User: My target is a bacterial rhodanese domain-containing protein, possibly just one domain of it, and I have a 71-residue minibinder.

Target sequence: MPQTITRGIKALLDEANAEIETLSAADAIEAAKRDDVVIIDIRDPREIEREGRIPGAFSCTRGMLEFWIDPQSPYAKPIFQQDKTFIFHCAGGLRSALAAKTAQDMGLKPVAHIGGGFAAWREAGGPIEAWAPKKKD

Starting binder: QSFESLSPEEQMEVIEEAYGEIYGLLERILPEGPNPEAARLKAEARETALDPPAFFAMAERFARFLRRYLQ

Modelled complex:
Amino acid sequence: MPQTITRGIKALLDEANAEIETLSAADAIEAAKRDDVVIIDIRDPREIEREGRIPGAFSCTRGMLEFWIDPQSPYAKPIFQQDKTFIFHCAGGLRSALAAKTAQDMGLKPVAHIGGGFAAWREAGGPIEAWAPKKKD
Amino acid sequence: QSFESLSPEEQMEVIEEAYGEIYGLLERILPEGPNPEAARLKAEARETALDPPAFFAMAERFARFLRRYLQ
């Protein structure tokens, strides 16, 4: 018999959105100017090449996240070993709600994510840099 | 070509991009606070992002709403 999914994606998103701080794009733009804030971009590299990125953001795809956060993992990244606020984003704010929830549950605090994601950031006029080193001036 | 002809991965990308744009426009045009229309539209956009036919119906209503607002 096929597996029975007992908690669907709607339930996971509802739980994450109820527990995680969601920033408007405008607030995230202001927060990104602070030196105690790290923006974490969980998008696939092909999305970043196509759309650009937030200047200074750290690229950490969703599939690597838990391994890069945990300092006892052999794959841990130093950026997660700082006393800072971690603001997650994806393209539209659905995937990043789940990522921020997972990070918070692991003990990475404070965390937030950008409501409306990279699309809302662009709409709010946030700075964007090209991510195609061979093709951008 | 048409949404229905896209792979599931491509369908998710289309919906996610459109959802983020709608959310961002709502944040800019109708800030939260005592604006129940903006709150309702954000909630509807999130709920329908998991139901593409409902999402496109919502997006069409939102486009008509925008035209009235931007006059």

What is the site like?

Advisor: It spans target loops around Gly92 and Gly115, plus helices bearing hydrophobic residues such as Leu13 and Leu94 and charged ones such as Lys10, Arg95 and Glu123. The binder faces it with two helices. All structures and outcomes here are computed predictions, with no binding measurements behind them. Each variant is compared with the parent, meaning the best design so far.

User: Tyr23, on the binder's first helix, rests against target Gly115 and Gly116. In what direction, if any, would Tyr23Gln move predicted binding?

Advisor: Downward. The variant has no reliable placement on the target. Glycines leave their backbone exposed, and a flat ring probably covers it better than a flexible amide does.

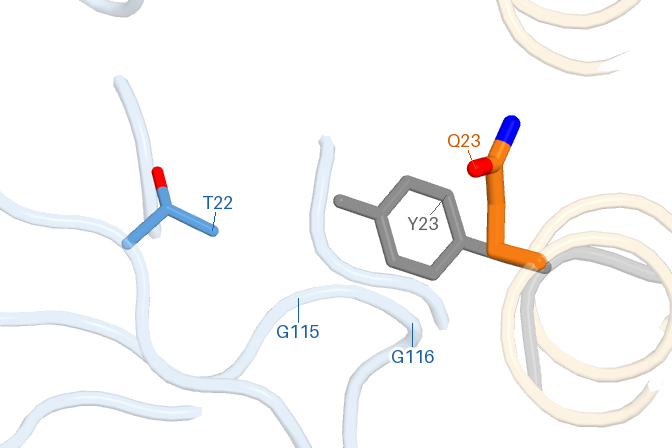
Binder Tyr23Gln near target Gly115 and Gly116, with the old side chain gray, the new one orange and target residues blue. Only one of the repeated predictions is pictured each time, with dashes for its possible hydrogen bonds; the text goes by what most predictions agree on, which may be fewer bonds.

User: Ala49, on the binder's second helix, only grazes target Leu94. Should I prioritize Ala49Trp when choosing which binders to make?

Advisor: No, predicted binding falls. How the binder sits becomes uncertain, perhaps because a bulky indole cannot fit where a methyl group does.

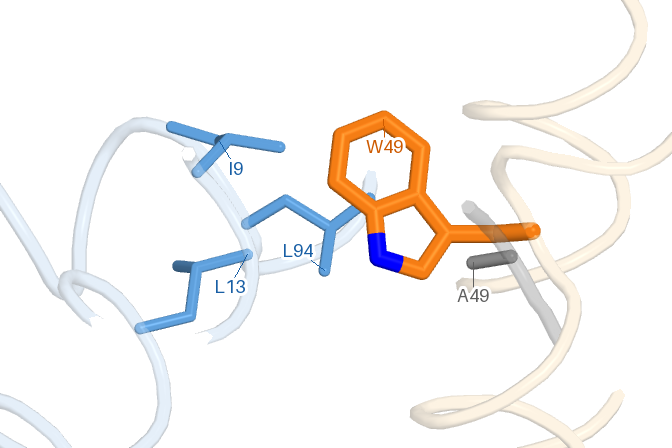
Binder Ala49Trp with target Ile9, Leu13 and Leu94.

User: Tyr23Ile puts a branched side chain in place of the ring lying on the target's glycine pair. Indicate the direction of any predicted change.

Advisor: Downward: modelled binding deteriorates, and no dependable complex emerges. Since glutamine also does worse, the ring's shape seems to matter more than hydrophobicity alone.

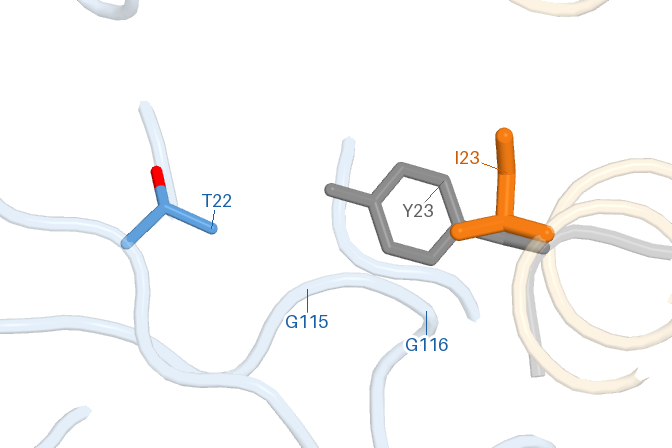
Binder Tyr23Ile, overlaid on the parent's pose, near target Gly115 and Gly116.

User: Binder Gly24 brushes target Ala120 and Glu123, while binder Arg46 leans on target Asn17. Which way, if any, would Gly24Asn with Arg46Tyr move binding?

Advisor: Downward, by prediction, with no clear bound arrangement. Asparagine may crowd a close approach, or tyrosine may fit less well than flexible arginine, but their effects cannot be separated.

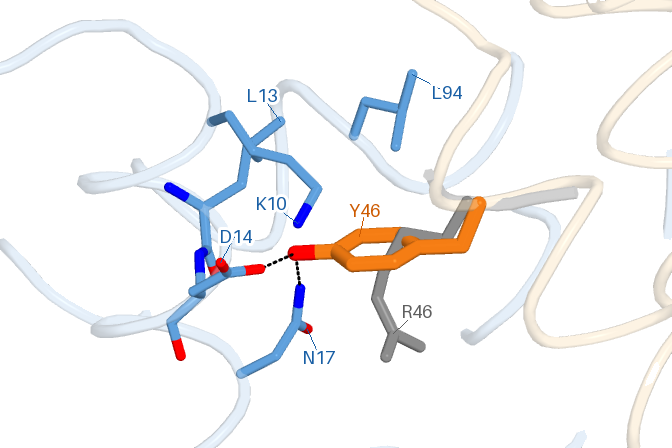
Binder Arg46Tyr with target Leu13, Asp14, Asn17 and Leu94.

User: Tyr19, on the binder's first helix, sits against target Gly92 and Leu94. Should I prioritize Tyr19Trp?

Advisor: No, binding is expected to fall. The new contacts are uncertain, but the double ring may be too large for the space beside this loop.

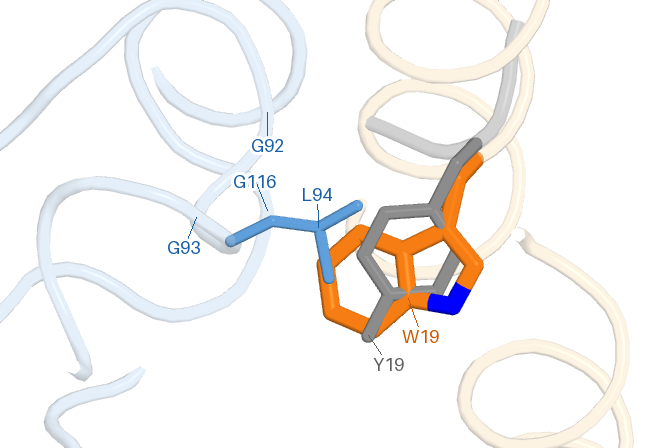
Binder Tyr19Trp beside target Gly92, Gly93 and Leu94.

User: Leu25, on the same binder helix, contacts target Glu123. For Leu25Pro, give the direction of any change.

Advisor: Downward: predicted binding weakens, and the binder finds no convincing position. Proline lacks the backbone hydrogen needed for helical hydrogen bonding, so it likely distorts the helix.

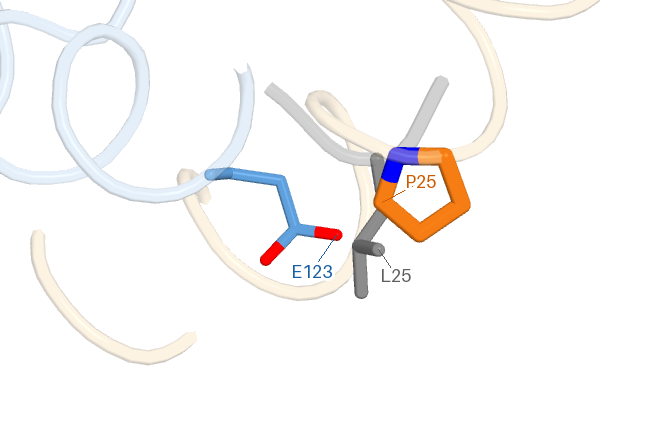
Binder Leu25Pro, overlaid on the parent's pose, near target Glu123.

User: Tyr23Lys with Leu25Ile changes both the ring on the target's glycines and the leucine on target Glu123. Where would that move binding, if anywhere?

Advisor: Downward in the prediction, leaving the interface unresolved. Losing the ring is a plausible cause, given the other Tyr23 replacements, though this pair isolates neither change.

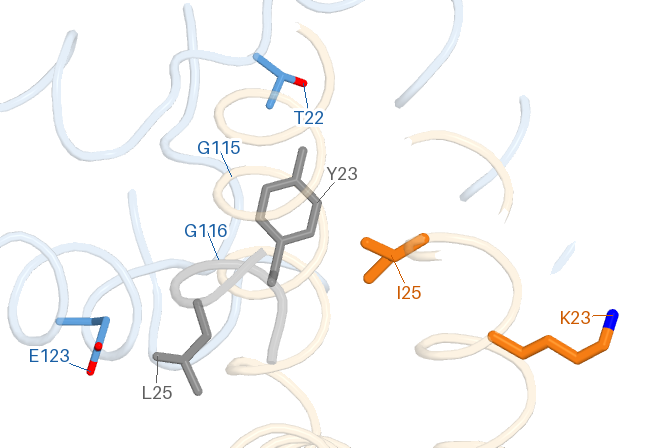
Binder Tyr23Lys and Leu25Ile, overlaid on the parent's pose, with target Gly115, Gly116 and Glu123.

User: Glu21, on the binder's first helix, just reaches target Ala119. Does Glu21Ile deserve priority?

Advisor: Not particularly; predicted binding is about the same, so the parent stays. Ile21 meets target Glu123, and binder Arg28 gains a hydrogen bond to that residue's backbone, but binder Leu25 loses its packing there. These changes may cancel.

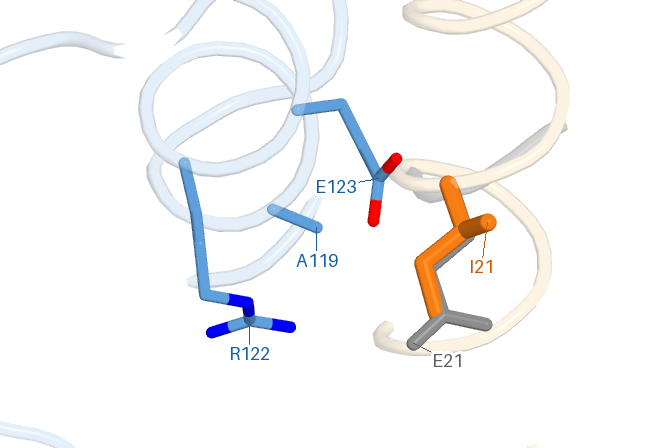
Binder Glu21Ile with target Ala119, Arg122 and Glu123.

User: Leu50, on the binder's second helix, nestles among target Ile9, Lys10 and Leu13. Indicate the direction of any change for Leu50Glu.

Advisor: Downward: computed binding deteriorates, with no trustworthy placement. Despite the nearby lysine, this patch is largely hydrocarbon, and burying a carboxylate there is probably costly.

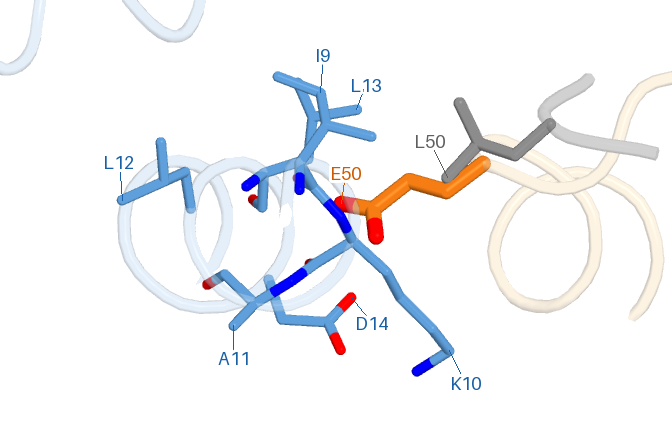
Binder Leu50Glu, overlaid on the parent's pose, with target Ile9, Lys10 and Leu13.

User: Met12, on the binder's first helix, makes no consistent target contact. In what direction, if any, would Met12Phe move binding?

Advisor: Upward, by a large predicted margin. Phe12 lies against target Leu94 and Arg95. Binder Glu16 also gains contact with target Gly92 and Leu94, including a hydrogen bond to the Leu94 backbone. The ring seems to fill unused space and help seat Glu16, a helical turn away. This variant becomes the parent.

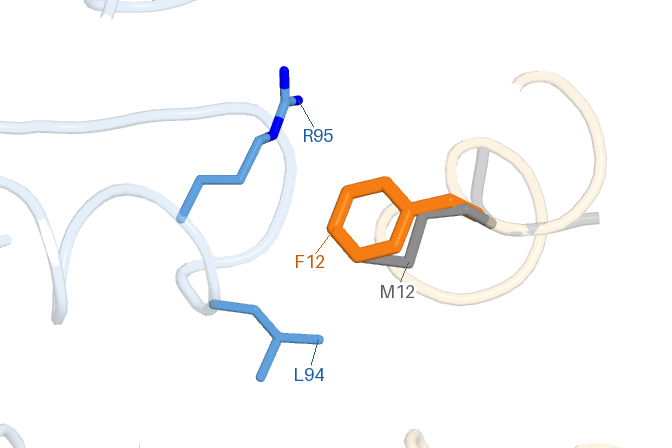
Binder Met12Phe beside target Leu94 and Arg95.

User: Binder Glu16 now touches target Ala91, Gly92 and Leu94, hydrogen bonds to the backbone of Leu94 and Arg95, and forms a salt bridge with Arg95. Binder Tyr19 still meets target Gly92 and Leu94. Should I prioritize Glu16Phe with Tyr19Phe?

Advisor: No, predicted binding falls sharply, and the complex is poorly defined. Phenylalanine cannot reproduce the glutamate's polar bonds, though losing the tyrosine hydroxyl could also contribute.

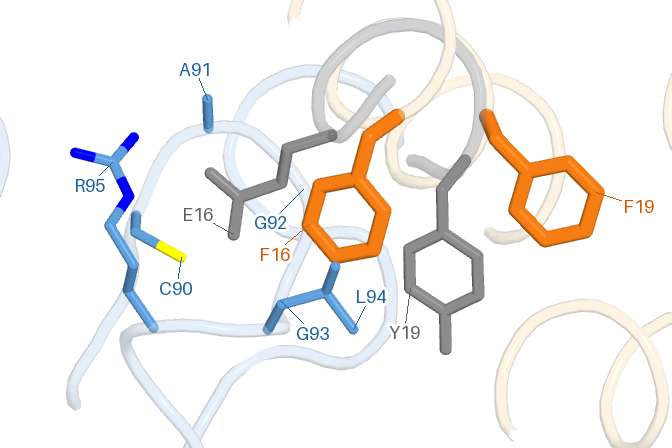
Binder Glu16Phe and Tyr19Phe, overlaid on the parent's pose, with target Cys90 through Arg95.

User: Glu16Tyr alone replaces that glutamate bonded to target Leu94 and Arg95. Give the direction of any change.

Advisor: Steeply downward for modelled binding, with no reliable arrangement. A neutral hydroxyl on a large ring is probably a poor substitute for a compact carboxylate that both accepts backbone hydrogen bonds and pairs with arginine.

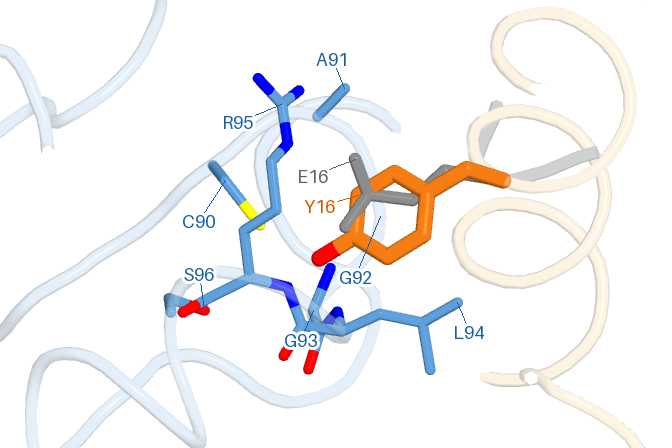
Binder Glu16Tyr, overlaid on the parent's pose, with target Cys90 through Ser96.

User: Binder Glu27 touches target Ser24, and binder Leu50 sits on target Ile9, Lys10 and Leu13. Which way, if any, would Glu27Gln with Leu50Trp move binding?

Advisor: Far downward, by prediction. The binder cannot be placed with confidence. Tryptophan may overfill the leucine's patch, but this pair alone cannot assign the loss.

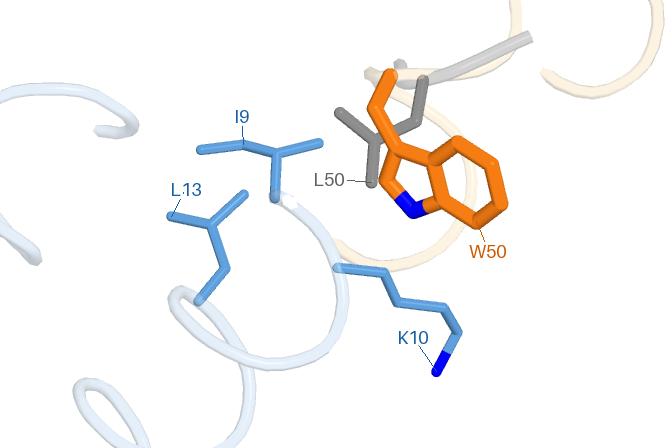
Binder Leu50Trp with target Ile9, Lys10 and Leu13.

User: Should I prioritize Glu27Gln by itself, changing only the first helix's contact with target Ser24?

Advisor: No, expected binding falls. Gln27 still touches target Ser24, so the contacts do not explain the drop. The loss is smaller than with the pair, suggesting that Leu50Trp adds harm of its own.

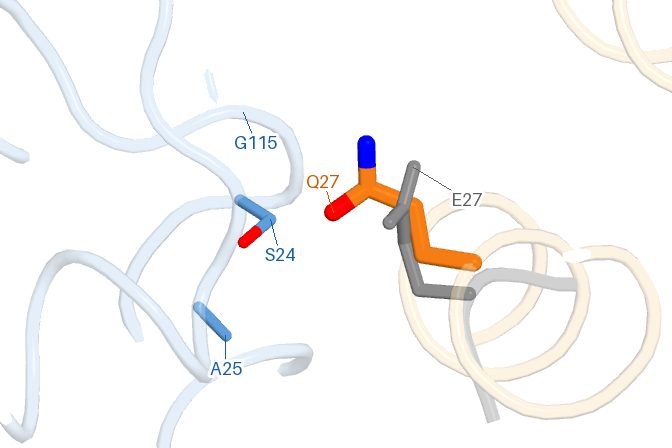
Binder Glu27Gln near target Ser24, Ala25 and Gly115.

User: Tyr19Thr replaces the binder ring against target Gly92 and Leu94. Indicate the direction of any change.

Advisor: Downward: predicted binding deteriorates. Thr19 only skims target Gly92 and no longer reaches Leu94. Binder Glu27 picks up target Ala25, while binder Glu16 comes near the like charge of target Glu47. With tryptophan also worse, tyrosine appears about the size this spot accommodates.

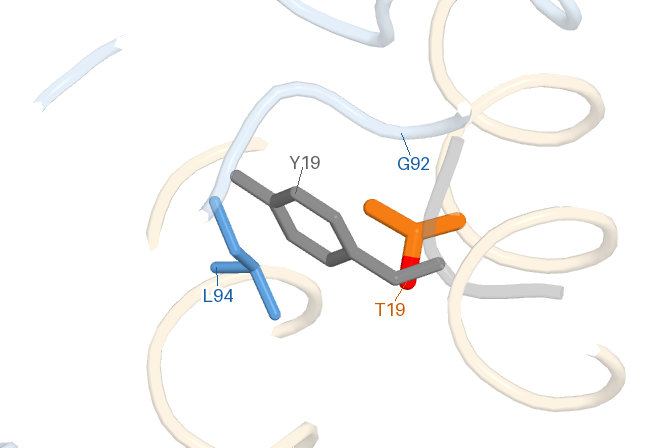
Binder Tyr19Thr beside target Gly92 and Leu94.

User: Arg28, on the binder's first helix, lies against target Glu123, making a salt bridge and a hydrogen bond to its backbone. How would Arg28Lys move binding, if at all?

Advisor: In no clear direction; predicted binding stays put, and so does the parent. Lys28 keeps the packing and salt bridge without the backbone bond, suggesting that this bond adds little.

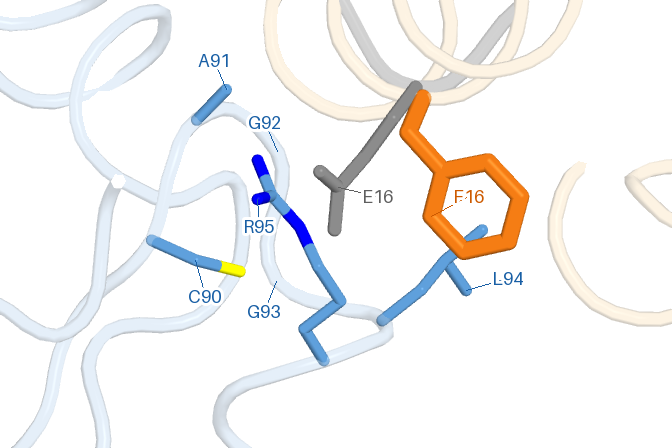
Binder Glu16Phe, overlaid on the parent's pose, with target Cys90 through Arg95.

User: Glu16Phe on its own replaces the glutamate bonded to target Leu94 and Arg95 while keeping binder Tyr19. Should I prioritize it?

Advisor: No, predicted binding drops heavily, and no credible interface remains. Unlike the charge-preserving Arg28Lys, this removes a salt bridge along with backbone bonds, the likely cause. It could account for the earlier paired loss, so the effect of Tyr19Phe remains unknown.

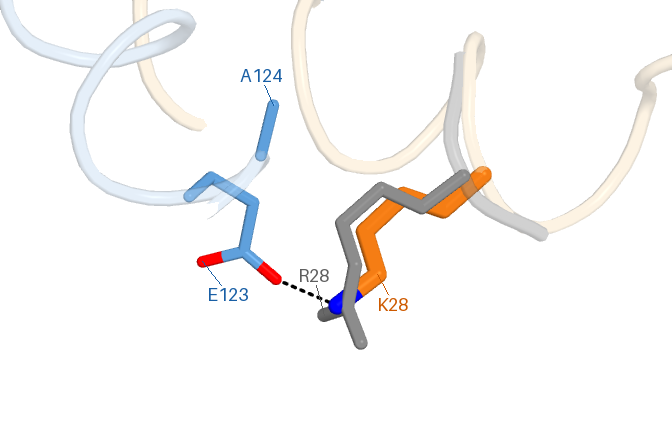
Binder Arg28Lys near target Glu123 and Ala124.

User: Glu13, on the binder's first helix, forms salt bridges with target Arg46 and Arg50. For Glu13Leu, give the direction of any change.

Advisor: Upward: predicted binding improves. Leu13 gives up those bridges and rests against target Glu47. Exposed salt bridges often contribute little, and leucine may offer useful packing while removing a negative charge near that acidic residue. This becomes the parent, carrying Met12Phe too.

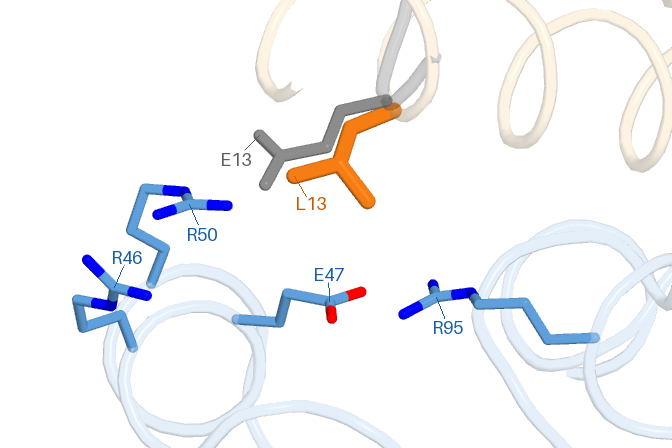
Binder Glu13Leu with target Arg46, Glu47, Arg50 and Arg95.

User: In this parent, binder Glu21 lightly contacts target Ala119 and Glu123, and binder Leu25 only grazes that same Glu123. In what direction, if any, would Glu21Arg with Leu25Ile move binding?

Advisor: Upward, according to the prediction, and both replacements are kept. Arg21 forms a salt bridge with target Glu123, and Ile25 settles against it. Turning a like charge into an opposite one plausibly helps, but neither replacement is assessed alone, so the credit belongs to the pair.

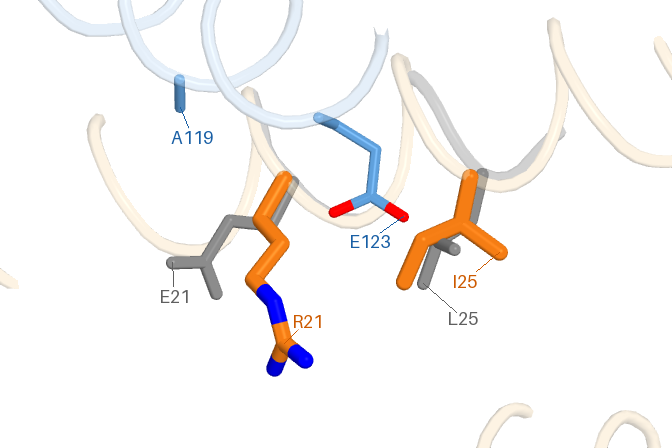
Binder Glu21Arg and Leu25Ile with target Ala119 and Glu123.

User: Which design comes out best overall?

Advisor: The one combining Met12Phe, Glu13Leu, Glu21Arg and Leu25Ile, which has a confidently modelled interface and is predicted to bind far better than the start.

Its sequence: QSFESLSPEEQFLVIEEAYGRIYGILERILPEGPNPEAARLKAEARETALDPPAFFAMAERFARFLRRYLQ

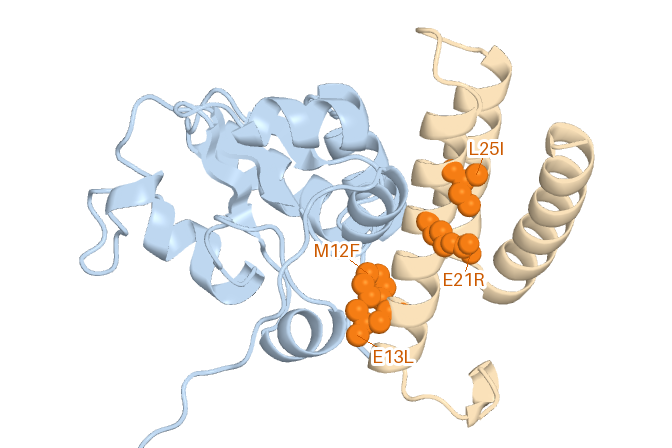
The whole final complex, with the target pale blue, the binder pale orange and side chains that differ from the start as orange spheres.

User: What does this target want from a binder?

Advisor: The predictions favor a glutamate at binder position 16, bonded to the backbone of target Leu94 and Arg95 and paired with the Arg95 charge. Around it they favor binder Phe12, the source of the largest gain, Leu13 against target Glu47, and Tyr19 against target Gly92 and Leu94. Binder Tyr23 supplies a flat ring for the target's glycine pair, and binder Glu27 is preferred to glutamine beside target Ser24.

Near target Glu123, they favor positive charge with aliphatic packing: binder Arg21 together with Ile25, and either arginine or lysine at 28. On the binder's second helix, Leu50 suits the patch formed by target Ile9, Lys10 and Leu13.

They argue most strongly against aromatic replacements at binder position 16. They also disfavor giving up the rings at 19 and 23, tryptophan at 19, 49 and probably 50, proline at 25, glutamate at 50, and Gly24Asn combined with Arg46Tyr.